Designing a helical minibinder against a DUF1566 domain-containing protein

This site on a DUF1566 domain-containing protein posed a problem of mixed chemistry. Its strands and loops presented aromatic rings among an acidic side chain, small polar groups and exposed backbone. A binder had to cover the rings while offering partners to the polar atoms that it shielded from water.

The target sequence was: MSILATTFNTLPALGAPLEGGTFAGLITLPNGTHNAVALLPIRGKGLTWQQACEWARQHGGALPTRLMVALLFANIRDQLQPGWHWTADEQYAPYAWSCQFGNGYQDYSNKSFACSAVAVRLIPLSRCTPKKRDQHG

The starting binder sequence was: NEKLEKAKEFVRIFISDYEEQRKFVGGLNRLLFAALKYKKLVDQVQEQFGYSEKELIEILKMVS

A model of the two together, with the target as the first chain:
Amino acid sequence: MSILATTFNTLPALGAPLEGGTFAGLITLPNGTHNAVALLPIRGKGLTWQQACEWARQHGGALPTRLMVALLFANIRDQLQPGWHWTADEQYAPYAWSCQFGNGYQDYSNKSFACSAVAVRLIPLSRCTPKKRDQHG
Amino acid sequence: NEKLEKAKEFVRIFISDYEEQRKFVGGLNRLLFAALKYKKLVDQVQEQFGYSEKELIEILKMVS
């Protein structure tokens, strides 16, 4: 598995292709770094929370967090199907958070329930772009 | 009917979860909470089993 990186100045428009998916915007992680979120083209249905987590990983991504489903809904809503979709975020057992893409509501559900799922890839933003004249890296 | 039995079990769990969750919702907000959870139940029964709201009402009678 390679680590993907990009720079702010090379990001495509929202909804355009990025690293095998669709660019949905930027997030800031708790450590202050920024990642681009790419929505992968696969869709899951009828999955428990644990199945959805594994399904996303098997397809080269991860379940979106609560922040990421809000970003998807705000920025590329036209690429989402309605219905309840799992997020990566847990609540106190036995619950995990889900989002209804028809209206953007989030709520927690029993992990044993079947929901739909999407997968995202996070692409770290580099602070600088390598230059050819700087041969020492 | 295998689908119906699965739906009944889903509804039982949903109701049990609802009863636990509502313990942390006070006052006037309990009415709103109940309405939102009912809407979610209708959505999920339709999404997972294809049952209408009218059919959900019959399922609720079976599990009560």

All structures and outcomes here were computed, with each design judged by how its predicted interface scored and none by experiment.

In the starting model, binder helix 1 set F10, I13 and F14 against the target's loop residue F113, while binder D17 and Q21 reached the strands. Helix 2 ran from target Y105 and D107 past W84 to the loop residues G83 and A114. Each design below was made from the best one so far, the incumbent, and compared with it.

1. K to T at position 40, together with D to I at position 43, gave a far poorer predicted binder. On helix 2, binder K40 had lain against target W84, formed a salt bridge with D107, and hydrogen-bonded to S109 and the backbone of Y108. Binder D43 had only grazed target W84 and Q100. The variant could not be placed reliably on the target. Loss of the lysine's network was a plausible cause, although the paired swaps left the blame unresolved.

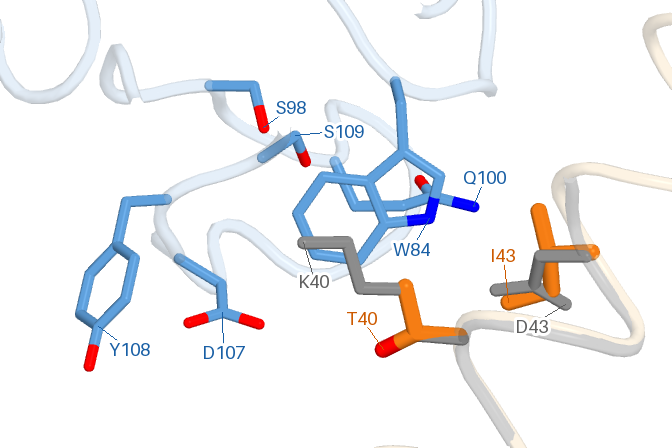
The swaps K to T at 40 and D to I at 43 are overlaid on the incumbent's pose, with old side chains gray, new ones orange, and target residues including W84, Q100 and D107 blue. The close-ups each come from a single predicted structure, whose polar contacts are dashed; some don't hold up in repeat predictions, and the text doesn't count them.

2. With Q to F at position 21 and K to R at position 39, the design ranked lower. Binder Q21, on helix 1, had rested against target Y108, which the phenylalanine hardly reached. On helix 2, K39 had brushed target N103, and arginine found no consistent partner. Placing a ring near a tyrosine thus failed to improve packing, though either swap could have caused the decline.

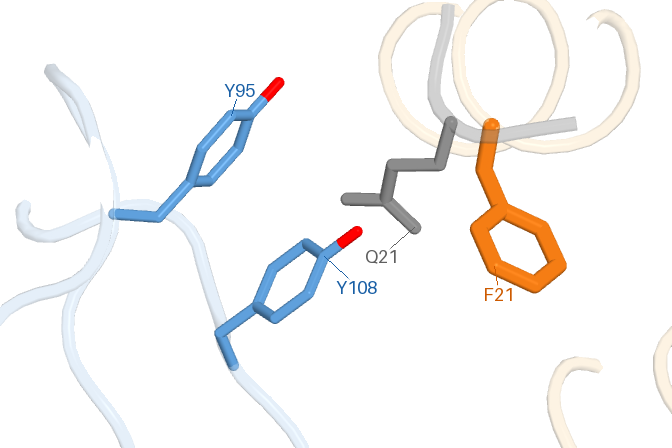
Q to F at position 21 is shown beside target Y95 and Y108.

3. The single swap K to T at position 37 was strongly disfavored by the calculation. This helix 2 lysine had formed a salt bridge with target D107, and without it the model found no dependable binding arrangement. Threonine is short and uncharged, so the result suggested that binder K40 alone was an insufficient partner for this acidic spot.

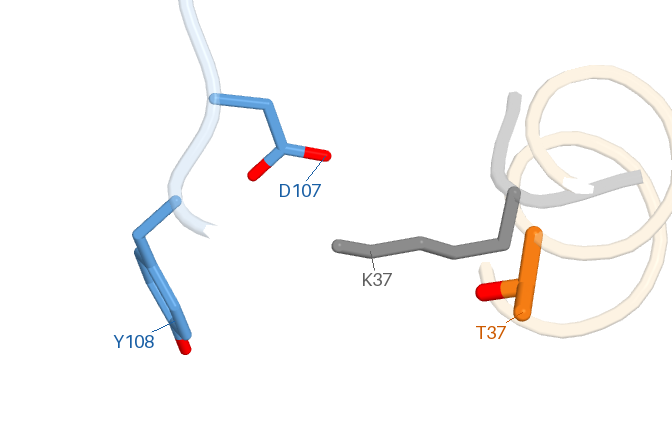
K to T at position 37 is shown with target D107 and Y108.

4. Swapping Q to M at position 44 produced a better predicted binder. The glutamine on helix 2 had leaned on target W84, and methionine kept that contact while also reaching target F113. Its flexible, nonpolar chain probably suited the space between these rings better than a polar amide did. This design became the incumbent.

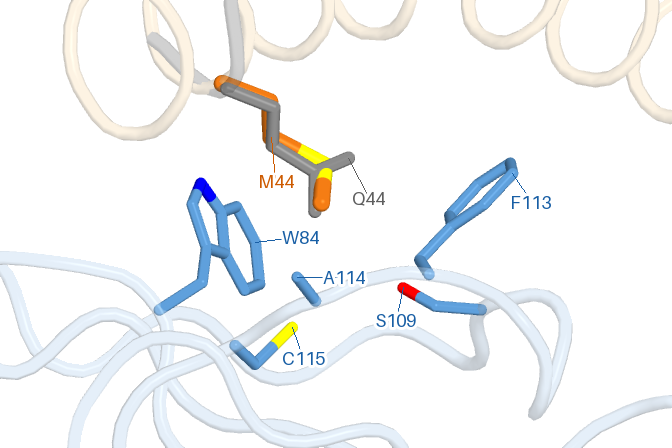
Q to M at position 44 is shown among target residues including W84, F113 and A114.

5. F to V at position 10 and K to I at position 40 together ranked far worse. Binder F10 had covered part of target F113, while K40 had tied helix 2 to target W84, D107, Y108 and S109. No trustworthy placement emerged for the variant. Valine offers less surface than phenylalanine, and an isoleucine side chain can form neither salt bridges nor hydrogen bonds, so both helices may have lost support.

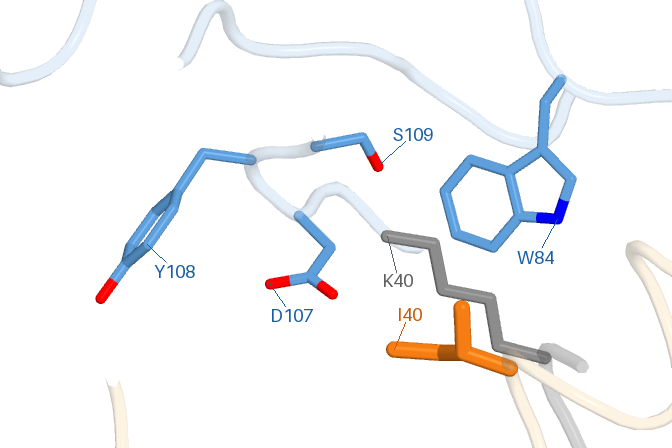
K to I at position 40 is shown with target W84, D107, Y108 and S109.

6. K to E at position 37 was far inferior by the score. The swap put a negative charge where the binder had paired with target D107, and the binder's position became uncertain. Repulsion may have contributed, but neutral threonine had also fared very badly here. The simplest reading of both results was that the salt bridge itself mattered.

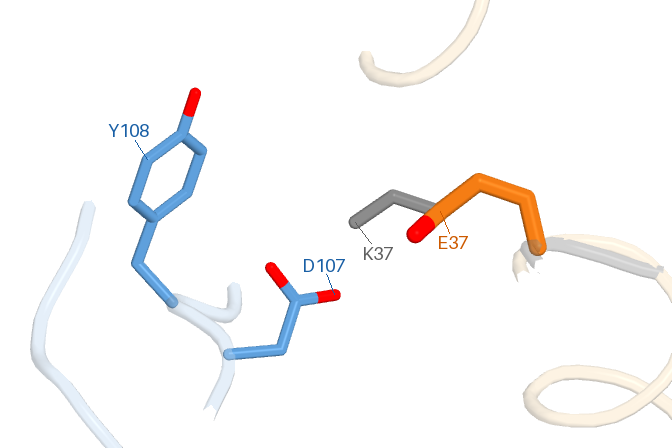
K to E at position 37 is overlaid on the incumbent's pose near target D107 and Y108.

7. The design carrying M to K at position 44 ranked lower. Lysine still lay against target W84 but gave up the contact with F113. It gained a hydrogen bond to the backbone of target A114, while binder Q48 lost its own bond to that backbone. Nonpolar packing had apparently been sacrificed for a mere exchange of hydrogen-bond partners, and M44 stayed.

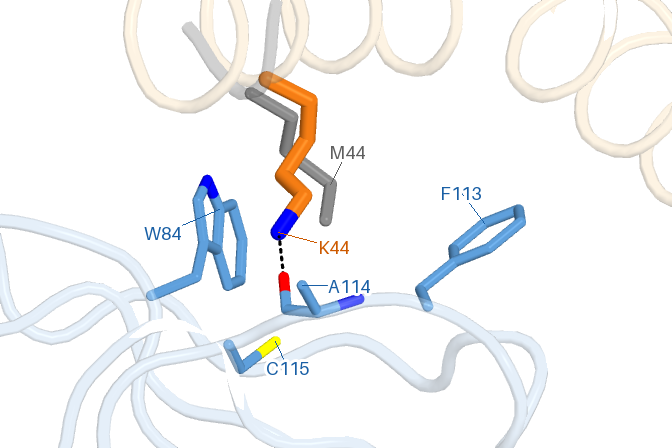
M to K at position 44 is shown with target W84, F113, A114 and C115.

8. D to Y at position 17 made a much poorer predicted binder. From helix 1, the aspartate had nestled against target Y95 and hydrogen-bonded to both Y95 and N110. The tyrosine variant had no reliable modelled pose. Its large ring probably could not fit where the compact carboxylate had sat, or offer the same hydrogen-bond geometry.

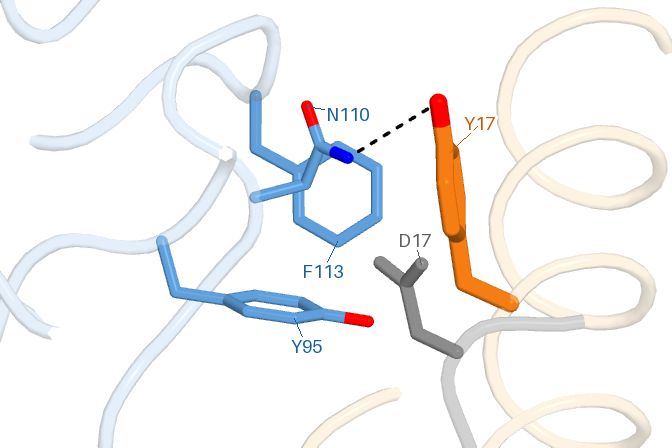
D to Y at position 17 is shown with target Y95, N110 and F113.

9. The design carrying D to E at position 43 ranked higher. In the incumbent, this helix 2 aspartate already hydrogen-bonded to target W84 and Q100, and glutamate kept the same partners. The contacts therefore did not explain the gain, although the extra methylene may have allowed a more relaxed reach. E43 was carried forward with M44.

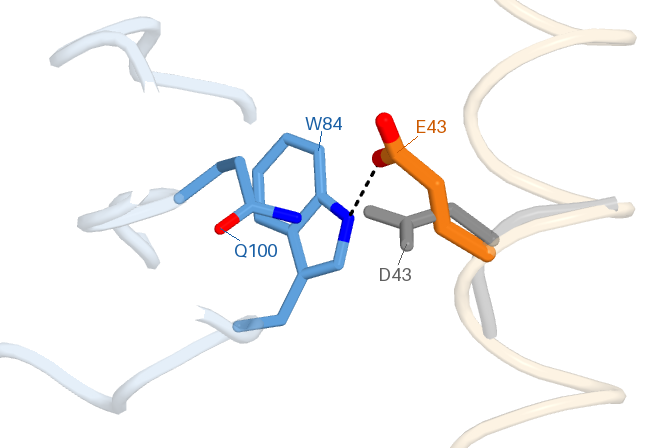
D to E at position 43 is shown beside target W84 and Q100.

10. K to H at position 40 ranked far lower. The lysine had engaged target W84, D107, S109 and the Y108 backbone, and with histidine the complex could not be modelled with confidence. Unlike the earlier designs that altered K40, this one isolated its importance. Histidine is shorter and mostly neutral, so, like threonine and isoleucine, it presumably failed to deliver a positive charge to that polar cluster.

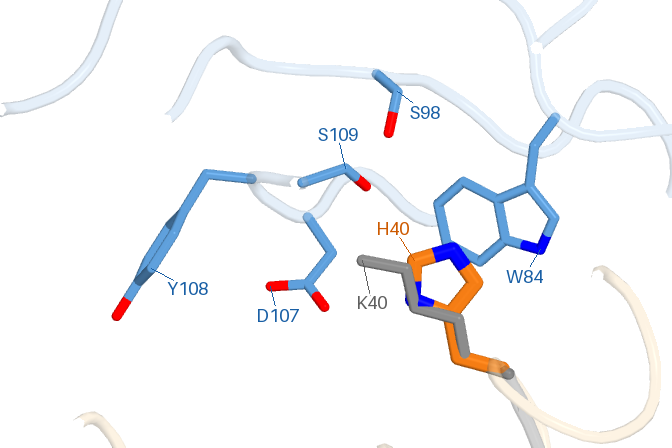
K to H at position 40 is overlaid on the incumbent's pose among target W84, S98, D107, Y108 and S109.

11. Q to D at position 21, paired with L to V at position 36, left the ranking essentially unchanged. Binder D21 remained against target Y108 and added a hydrogen bond to it, while V36 on helix 2 preserved the contact with target Y105. A new hydrogen bond need not bring a gain, since its partners must give up bonds to water. The swaps might also have offset each other, and neither was kept.

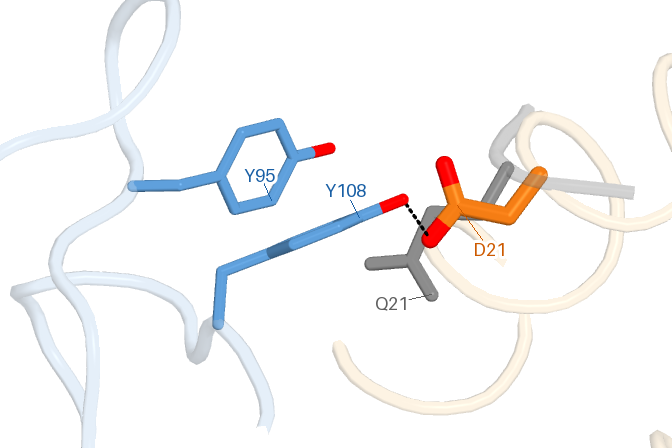
Q to D at position 21 is shown with target Y95 and Y108.

12. E to T at position 43 was heavily disfavored by the calculation. Threonine retained a hydrogen bond to target W84 but lost the one to Q100. Aspartate and glutamate had each been able to bond to both, which suggested that a carboxylate could span these strand residues in a way that a short side chain with one hydroxyl could not.

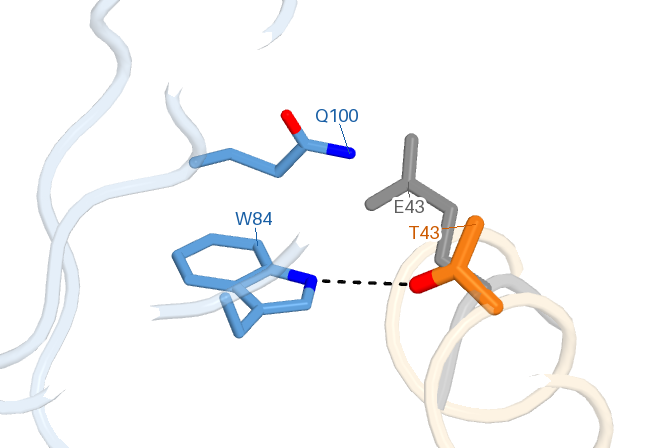
E to T at position 43 is shown beside target W84 and Q100.

13. Combining F to H at position 24 with Q to N at position 48 gave a design superior by the score. On helix 1, histidine only skimmed target Y92, as phenylalanine had. On helix 2, asparagine reproduced the glutamine's packing and backbone hydrogen bond with target A114. These unchanged contacts offered no explanation, and neither swap could be credited alone. Both entered the incumbent.

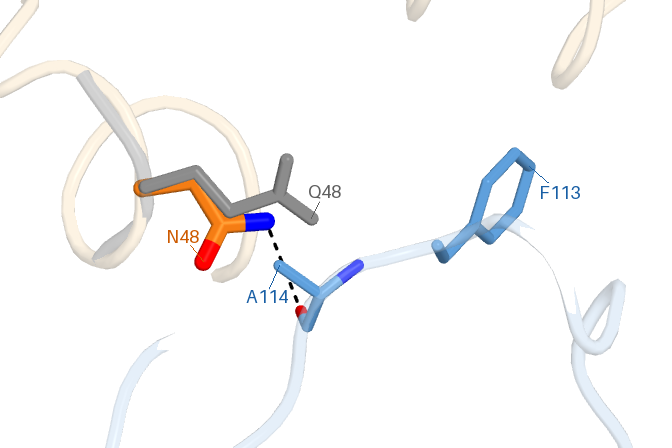
Q to N at position 48 is shown with target F113 and A114.

14. After the swap M to I at position 44, the design ranked much worse. Isoleucine held on to target F113 but lost W84, and binder E43 and E47 both lost hydrogen bonds to target Q100. Nonpolar character alone was evidently insufficient. Glutamine, methionine and lysine had all reached W84, so the shorter, beta-branched isoleucine may have changed how this stretch of helix 2 sat.

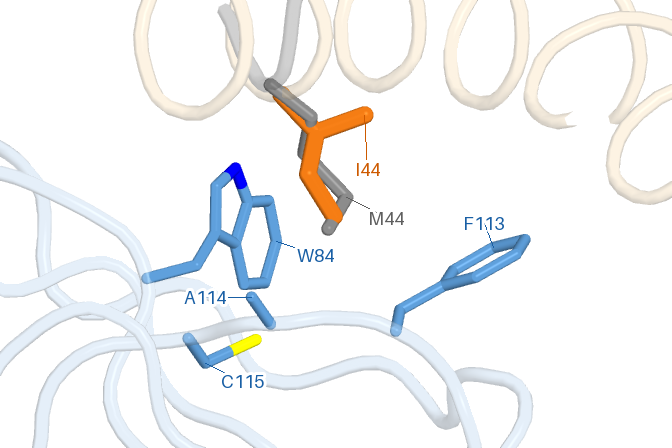
M to I at position 44 is shown with target W84, F113, A114 and C115.

15. E to D at position 43 plus M to H at position 44 yielded a poorer predicted binder. Binder D43 kept the hydrogen bonds to target W84 and Q100 and also pressed against W84, while H44 contacted W84 but not F113. Elsewhere, binder D17 lost its hydrogen bond to target Y95, and binder E47 its bond to target Q100. Both swaps may have contributed, since aspartate had earlier ranked below glutamate, and other residues that missed F113 had ranked below methionine.

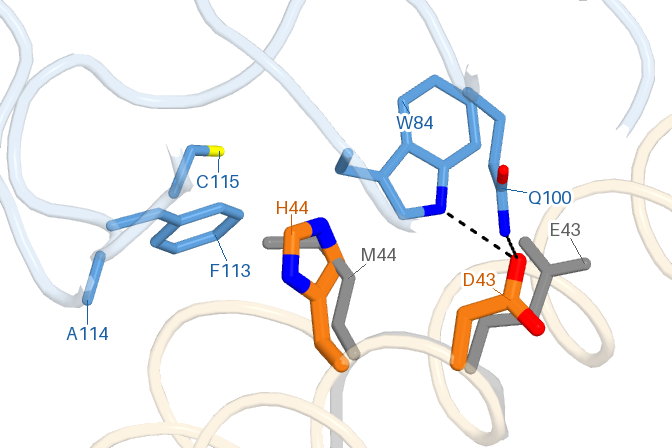
E to D at 43 and M to H at 44 are shown among target residues including W84, Q100 and F113.

16. D to T at position 17 with E to W at position 20 was inferior by the score. Binder T17 kept the packing and hydrogen bond with target Y95 and reached Y108, but lost the bond to N110. Nearby on helix 1, E20 had hydrogen-bonded to target Y92, whereas tryptophan merely brushed Y108. Binder Q21 gained a hydrogen bond to target D107 and binder E43 settled against target W84, but binder E47 lost its contacts with target G83, W84 and Q100. These scattered changes suggested a shift across the interface that could not be assigned to either swap.

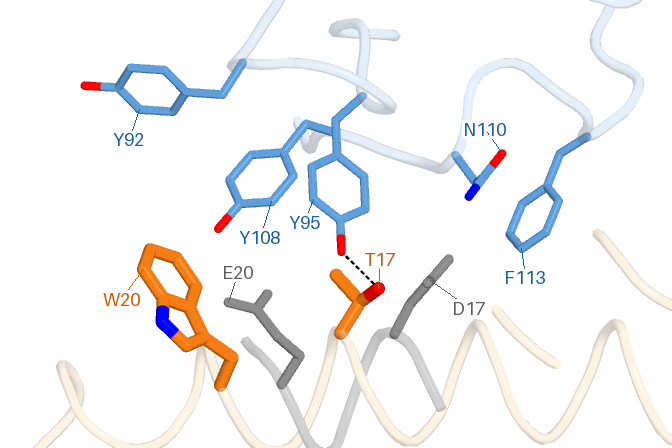
D to T at 17 and E to W at 20 are shown with target Y92, Y95, Y108, N110 and F113.

The best design overall was design 13, which ranked far higher than the start and had a confidently predicted interface. It carried F to H at position 24, D to E at position 43, Q to M at position 44 and Q to N at position 48.

Its sequence was: NEKLEKAKEFVRIFISDYEEQRKHVGGLNRLLFAALKYKKLVEMVQENFGYSEKELIEILKMVS

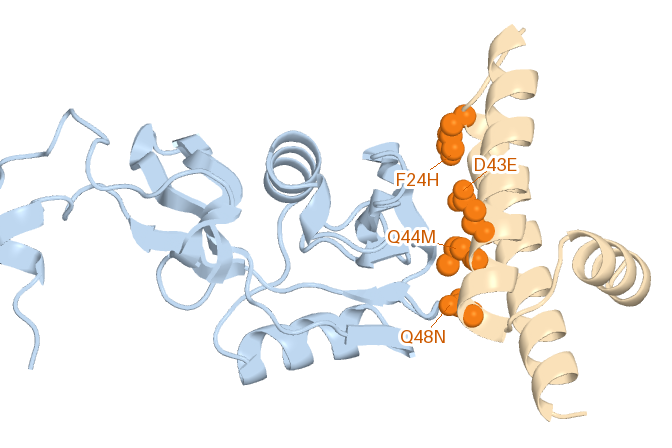
The whole final complex is shown with the target pale blue, the binder pale orange, and the side chains that differ from the start as orange spheres.

On binder helix 2, the predictions favored lysines at positions 37 and 40 facing target D107, with K40 also reaching W84, S109 and the Y108 backbone. They favored a carboxylate at binder position 43, preferably glutamate, to link target W84 and Q100, and a flexible, nonpolar methionine at position 44 to touch both W84 and F113. Binder E47 met target G83, W84 and Q100, and an amide at position 48 bonded to the backbone of target A114, with N48 favored in combination with H24.

On helix 1, the preferred design kept a compact aspartate at position 17 for target Y95 and N110. It also kept E20 near target Y92 and the nonpolar F10, I13 and F14 around target F113, although none of these was tested alone. Binder positions 21 and 36 tolerated a joint change to smaller residues. The calculations argued against replacing either key lysine, putting a bulky ring at position 17, shortening position 43 to threonine, or giving position 44 a side chain that reached only one of its neighboring target rings.